# Tuning a nanobody against a DUF6883 protein

The target is a DUF6883 domain-containing protein from a Solirubrobacterales bacterium.

Target sequence: MAWPPKIGELLPRAEDAYGVHEKLAGYSLNLDHPGPGKKAEGFARVLAITAEDLAHVAEVLLRGIRTTSVSRVRSAGQYGFHCEVIVPVRGLRDRADRVASVLTAWQIRHDGDPPRLITAYIVSRVE

Starting nanobody, numbered sequentially rather than by an antibody scheme: QVQLVESGGGLVQAGGSLRLSCAASGSTSNIFMVGWYRQAPGKQRELVAVIINGYLAGYADSVEGRSTISSDNAKNTVYLQLSSLKPEDTAVYYCNAQVLRLDPDLTLENYWGQGTQVTVSS

Folding the sequences together gives this model.
């Protein structure tokens, strides 16, 4: 994959993506964090995914971005690009019959750099 | 299995508009995303626009600001509205659907239509 990132192509260096465990633990799955509390509530209510499931969710997202193409790219000027990849994620336990779409957002600062997770959250609701 | 049929292509003058339709039939309840691609002679096929779960839209830079992708769930049809058409938009436009298999790995299967020709004249 060449630079810059484009929709319809895979995230550049997706196999080297990083920051996932840290972002999930600190924000996306952290019910006690003041800023991202709504995201953690979504994961828990919709998919029954909580901080206890961090390793599982990280693996699912890292696998998903290697096979699911970029759906949005935004330039951050000289600081690189922000890329979105929307990944289907199956729920756990009493939600195992559900699948939701999780938006994952990634920063790639320079050509050749691996993507770093900025955020992850559910963008579709189970109806 | 999903079948896709594109329509709405044709000859149009520069500056004009077209609405392309992608009608889906078969097992359509598990469609995860629908994309419109195009391929001009001698070029690689490229994604033009994508709609995920029927409402989350994304666009290639080449058409952003002059295209809209939308879904009509009642008709199982996805539309691509192109405006301010340019000769460089001339291509065969293809509809792609990625269908989610509810297996343990959540495999996405691709289905393609036959394509519809868009020709933009000066």
């Amino acid at each position: 994959m060449a630079w810059p990132p484009k929709i319809g192509e895979l995230l550049p260096r997706a196999e080297d993506a990083y920051g996932v465990h840290e972002k999930l633990a600190g924000y996306s799955l952290n019910l006690d964090h003041p800023g991202p509390g709504k995201k953690a509530e979504g994961f828990a209510r919709v998919l029954a995914i909580t901080a206890e499931d961090l390793a599982h969710v990280a693996e699912v997202l890292l696998r998903g971005i290697r096979t699911t193409s970029v759906s949005r790219v935004r330039s951050a000027g000289q600081y690189g690009f922000h890329c979105e990849v929307i990944v289907p994620v199956r729920g756990l336990r009493d939600r195992a019959d559900r699948v939701a779409s999780v938006l994952t957002a990634w920063q790639i600062r320079h050509d050749g750099d691996p993507p770093r997770l900025i955020t992850a959250y559910i963008v579709s609701r189970v109806e | 299995q999903v079948q896709l049929v594109e329509s709405g292509g044709g000859l149009v003058q520069a500056g004009g508009s077209l609405r392309l339709s992608c009608a889906a039939s078969g097992s359509t309840s598990n469609i995860f995303m629908v994309g419109w691609y195009r391929q001009a002679p001698g070029k690689q096929r490229e994604l033009v626009a994508v709609i995920i779960n029927g409402y989350l839209a994304g666009y290639a830079d080449s058409v952003e600001g002059r295209s809209t992708i939308s879904s009509d769930n009642a008709k199982n049809t996805v539309y691509l509205q192109l405006s301010s058409l340019k000769p460089e938009d001339t291509a065969v436009y293809y509809c792609n659907a990625q269908v989610l298999r509810l297996d343990p790995d959540l495999t996405l299967e691709n289905y393609w239509g036959q394509g519809t020709q868009v020709t933009v004249s000066s």

Every structure and every rise or fall in binding described here is a computational prediction, with no measurement to confirm it.

## CDR2 and the CDR3 leucines

The first step is A57T, in CDR2, and computed binding goes up. The alanine has no persistent contact with the target, while the threonine just reaches target R72. Meanwhile, binder L56 stops packing against target I86. Threonine adds a hydroxyl that suits an arginine's surroundings, but so faint a contact doesn't really explain the gain. A57T is kept, and this variant becomes the incumbent, the best design so far.

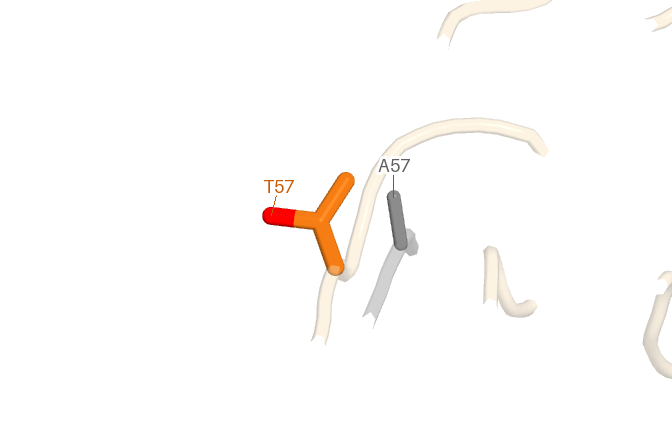
A57T, with the old side chain in gray and the new one in orange; target residues, blue in other close-ups, are too distant to be drawn. Only one of the repeated predictions is pictured each time, with dashes for its possible hydrogen bonds; the discussion ignores those that don't recur across predictions.

With Y59P+L100Q+L106A, computed binding goes down sharply, and the complex can no longer be modelled with confidence. In the incumbent, binder L100 rests on target P88 and V99, binder L106 covers target P88, V89, R90 and V99, and binder Y59 grazes target I7. Making one leucine polar and truncating the other probably strips the cover from a largely hydrophobic patch. The proline could also distort the strand leaving CDR2, so the blame can't be assigned to one substitution.

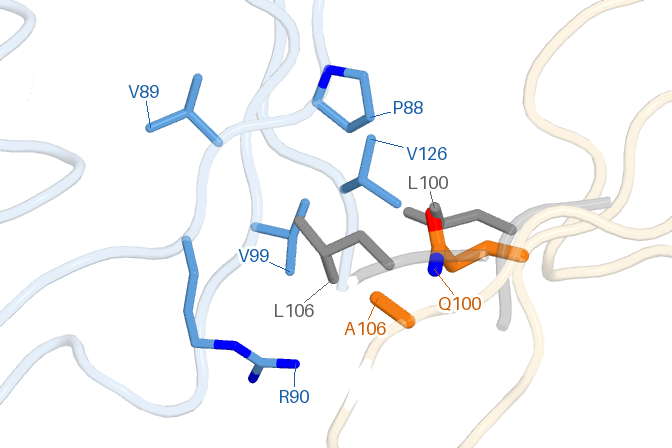
L106A and L100Q laid onto the incumbent's pose, with target P88, V89, R90, V99 and V126.

I52Y+Y55V+T57P comes out about level by the score. Binder Y52 keeps the isoleucine's contact with target I86 and adds target S71, which binder V50 gives up. Binder Y55 hydrogen-bonds to the backbone of target V123, whereas the valine has no hydroxyl and only brushes target S124. The proline loses the threonine's light touch on target R72. Gains and losses may be cancelling, and the incumbent stays.

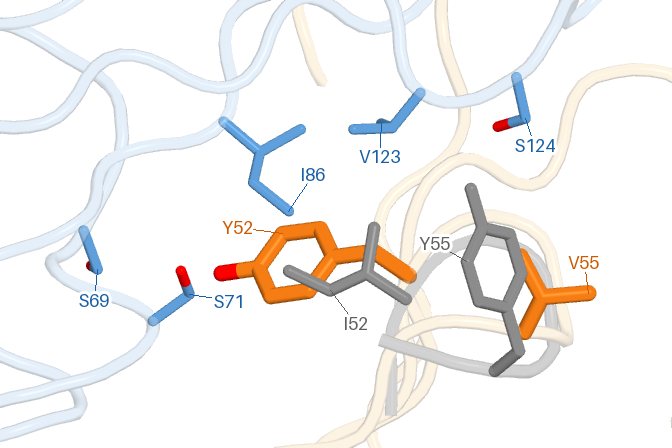
I52Y and Y55V, with target S69, S71, I86, V123 and S124.

## CDR1 and CDR2 around target I86

Next is F32W, in CDR1, which is expected to be a much weaker binder. The phenylalanine sits against target I86 and P88. Tryptophan keeps both and extends to target V87 and S101, but binder V50 comes away from target S71. One reading is that the larger ring fits only by shifting the nanobody, so touching more residues need not mean a better fit.

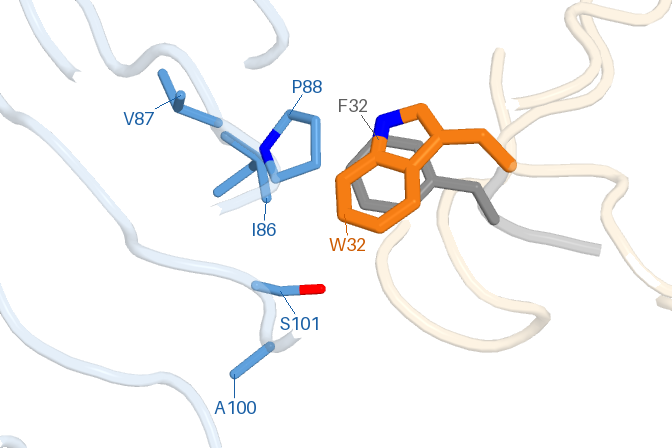
F32W among target I86, V87, P88, A100 and S101.

F32I+G58N+Y59F is far inferior by the score and yields no reliable binding geometry. It trades the flat ring lying on target I86 and P88 for a shorter, branched side chain. It also adds a side chain at binder G58, which skims target I7 and S71, and removes the hydroxyl from binder Y59, at the edge of target I7. Lost packing and crowding at the glycine are both plausible causes.

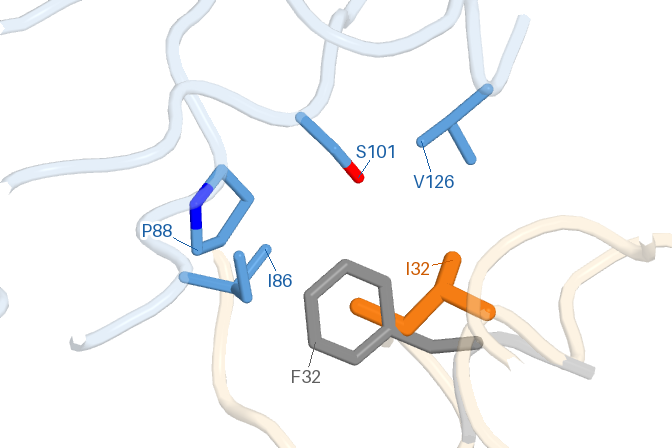
F32I, with target I86, P88, S101 and V126.

I52V sends computed binding up by a large margin. Valine is just one carbon smaller than isoleucine and still packs against target I86. The visible gains are elsewhere: binder L56 returns to target I86, and framework residue A60 of the binder settles against target I7. Trimming the side chain may let the whole face seat more closely while keeping a nonpolar partner for the target's isoleucine. The incumbent now carries I52V+A57T.

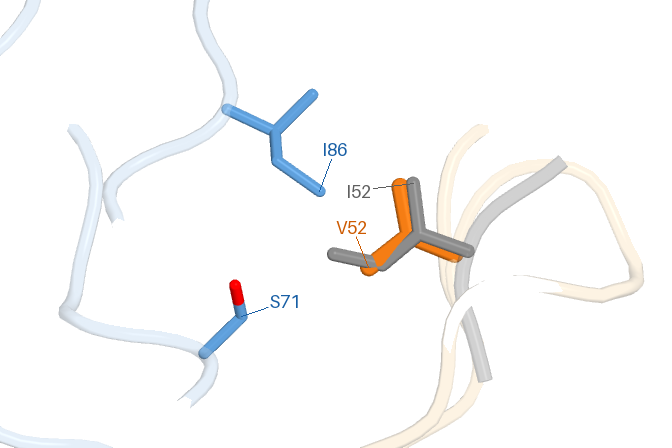
I52V beside target S71 and I86.

At the same position, V52E is expected to make a far weaker binder. The valine's contact with target I86 gives way to a complex too uncertain to interpret. The likely problem is a charged carboxylate against a hydrocarbon side chain, where it would shed water without gaining a partner. Valine stays.

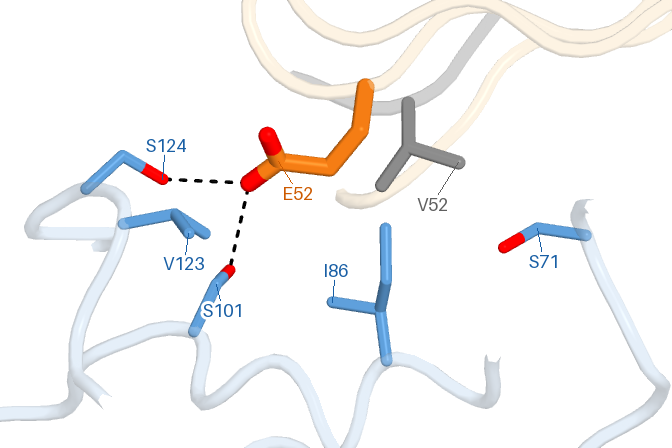
V52E, with target S71, I86, S101, V123 and S124.

## The edges of CDR1 and CDR2

With N30V, computed binding goes down. The asparagine, in CDR1, has no lasting target contact. The valine picks up target V126, and binder L102 gains a backbone hydrogen bond to target R90. However, binder N53 loses its hydrogen bond to target S101, and binder A60 leaves target I7. The new hydrophobic contact at the rim seems to cost more elsewhere than it brings in.

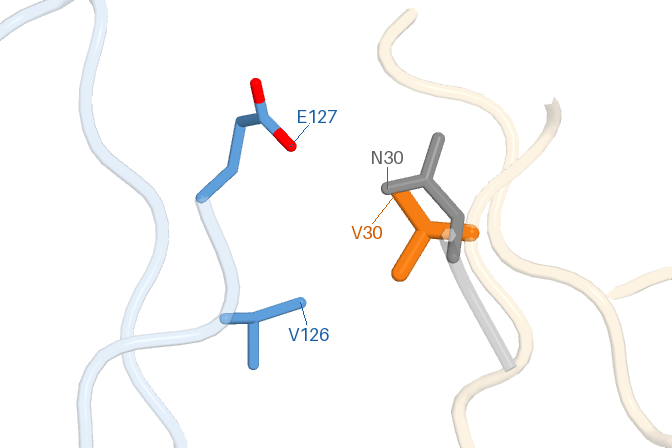
N30V next to target V126 and E127.

The next step, S29D+T57N+G58L, is far inferior by the score, with no dependable placement on the target. In the incumbent, binder S29 makes no regular contact, T57 lightly touches target R72, and G58 lies just within reach of target I7 and S71. Little direct packing is removed, which suggests that something added is the trouble. Leucine's bulk in place of glycine is a candidate, though it isn't tested alone.

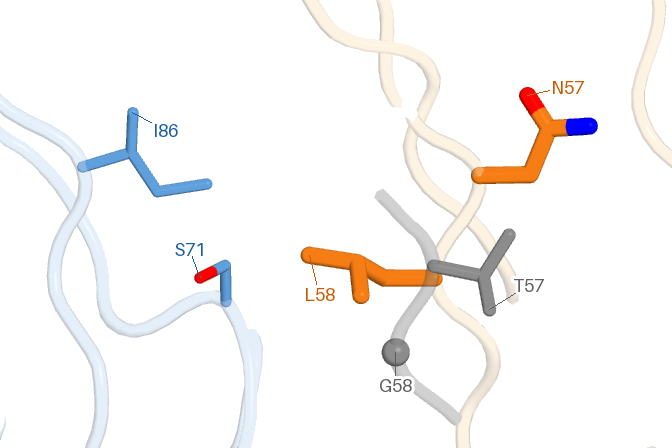
G58L and T57N, with target S71 and I86.

For G58D+Y59F+L102F, computed binding falls steeply, and again no trustworthy complex emerges. All the replaced residues make only glancing contacts: binder G58 with target I7 and S71, Y59 with target I7, and L102, in CDR3, with target R90 and V99. Aspartate would bring charge near a hydrophobic residue, in a spot that may have little room, but the other substitutions could contribute.

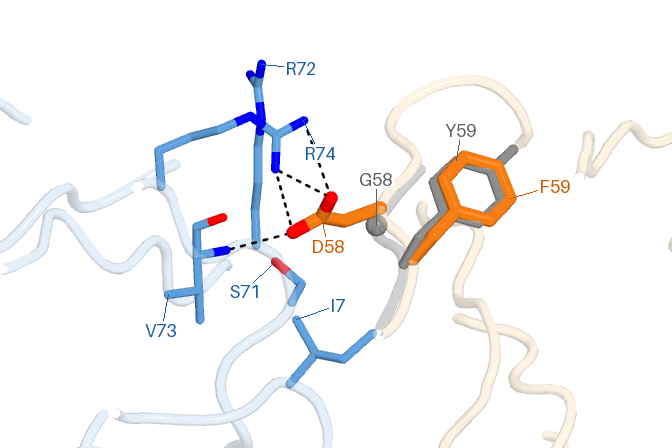
G58D and Y59F, with target I7, S71, R72, V73 and R74.

## CDR1 over target I86 and P88

F32V drives computed binding far down. In this incumbent the phenylalanine spans target I86, P88 and V126, and with valine the nanobody finds no convincing position. Since the substitution comes alone, it suggests that a hydrophobic side chain is not enough here. Valine is probably too short to bridge those residues.

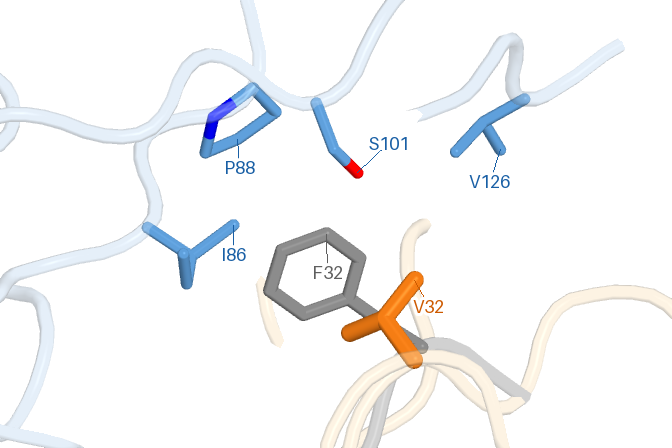
F32V, with target I86, P88, S101 and V126.

F32M is expected to bind about as well as the incumbent. Methionine holds on to target I86 and P88, though not V126. Elsewhere, binder L102 gains packing against target V99 while binder L56 loses target I86. A long, flexible side chain can apparently stand in for the ring, offering reach without tryptophan's rigid bulk. With no clear gain, phenylalanine is retained.

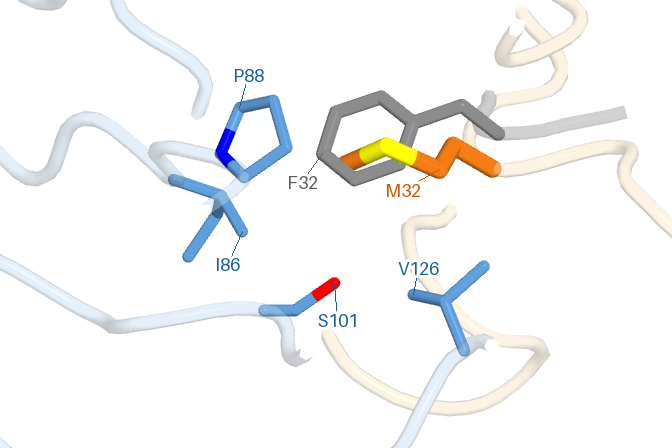
F32M, with target I86, P88, S101 and V126.

## The loops facing target I86, R90 and V126

G58A+P104L+L106F is expected to be a much weaker binder, and its position on the target is uncertain. In the incumbent's CDR3, L106 lies across target P88, V89, R90 and V99, and P104 grazes target R90. Phenylalanine may be too bulky for the leucine's place, and losing the proline may loosen the loop. The step also adds a methyl at binder G58, beside target I7 and S71, so the cause remains open.

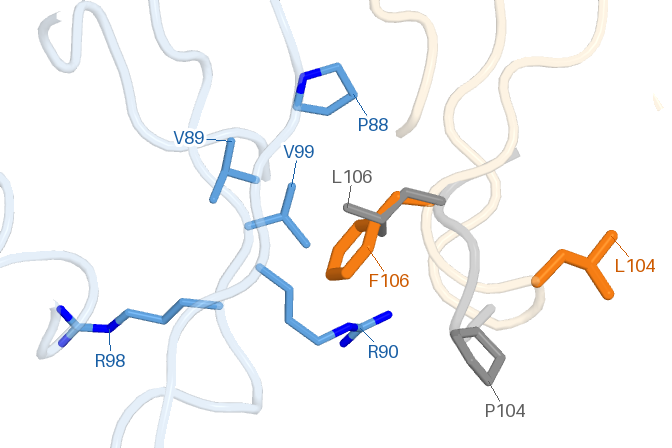
L106F and P104L laid onto the incumbent's pose, with target P88, V89, R90, R98 and V99.

V52P+D103T+L106I is superior by the score. Binder P52 keeps the contact with target I86, and I106 covers the same target residues as the leucine: P88, V89, R90 and V99. Binder D103's backbone hydrogen bond to target R90 disappears, and the threonine has no stable contact.

Around them, binder F32 gains target S101, M33 gains target I86, and N53 gains a backbone hydrogen bond to target S124 while losing its bond to target S101. Binder Y55 loses its bond to the backbone of target V123, and L56 leaves target I86. This looks like a resettling of the loops that preserves the main nonpolar contacts. No single substitution can take the credit, and all three pass into the incumbent.

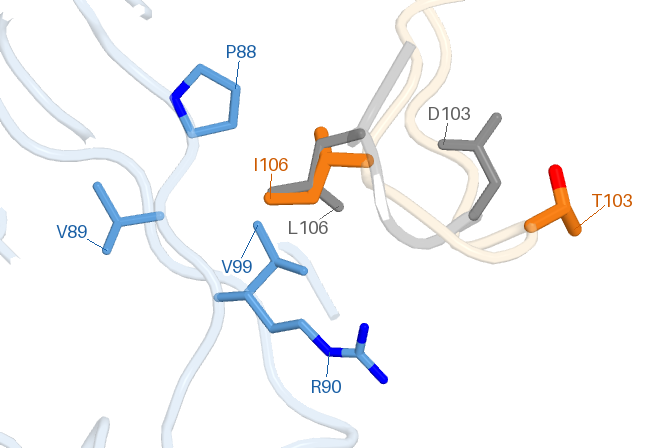
L106I and D103T, with target P88, V89, R90 and V99.

N30R leaves computed binding essentially unchanged. The CDR1 asparagine now brushes target V126 and E127, while arginine brushes only V126 and forms no salt bridge with the glutamate. In the binder's CDR3, a backbone hydrogen bond to target R90 shifts from P104 to L102. The added charge seems to find no partner, and asparagine stays.

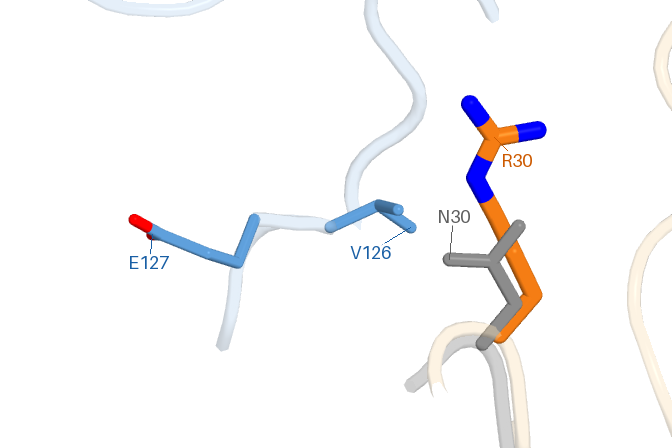
N30R beside target V126 and E127.

## The whole interface

The best design overall carries I52P+A57T+D103T+L106I. It is expected to be a far stronger binder than the starting nanobody, and its interface is modelled with confidence.

Final sequence: QVQLVESGGGLVQAGGSLRLSCAASGSTSNIFMVGWYRQAPGKQRELVAVIPNGYLTGYADSVEGRSTISSDNAKNTVYLQLSSLKPEDTAVYYCNAQVLRLTPDITLENYWGQGTQVTVSS

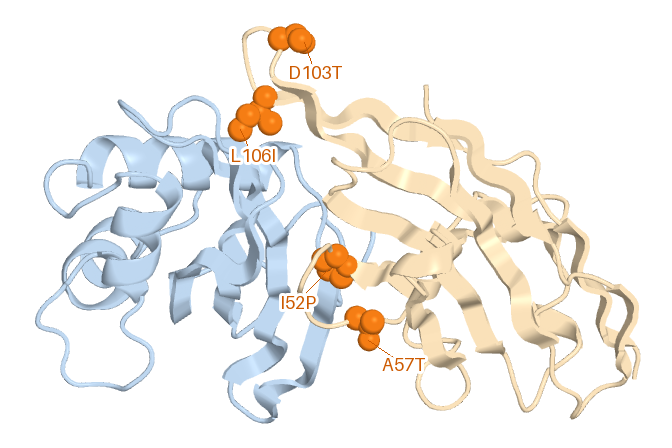
The final complex, with the target in pale blue, the binder in pale orange and the side chains that differ from the start as orange spheres.

The predictions favor well-sized nonpolar cover for target I86, P88 and V99. Binder position 32 does best with phenylalanine or methionine, valine appearing too short and tryptophan too large. At binder position 52, they favor a small nonpolar residue: valine helps alone, and proline works in combination. Leucine or isoleucine at binder position 106 covers target P88 through R90, with binder L100 alongside on target V99.

Around that core, the final model has binder Y55 hydrogen-bonding to target E84 and lying against target I86, L103 and V123. Backbone hydrogen bonds link binder N53 to target S124 and binder P104 to target R90, and the binder's framework residues L47 and A60 hold target I7.

In the binder, the predictions argue against glutamate at position 52 and valine at position 30. They also favor keeping glycine at position 58: every variant that replaces it fares far worse, although each carries other substitutions too.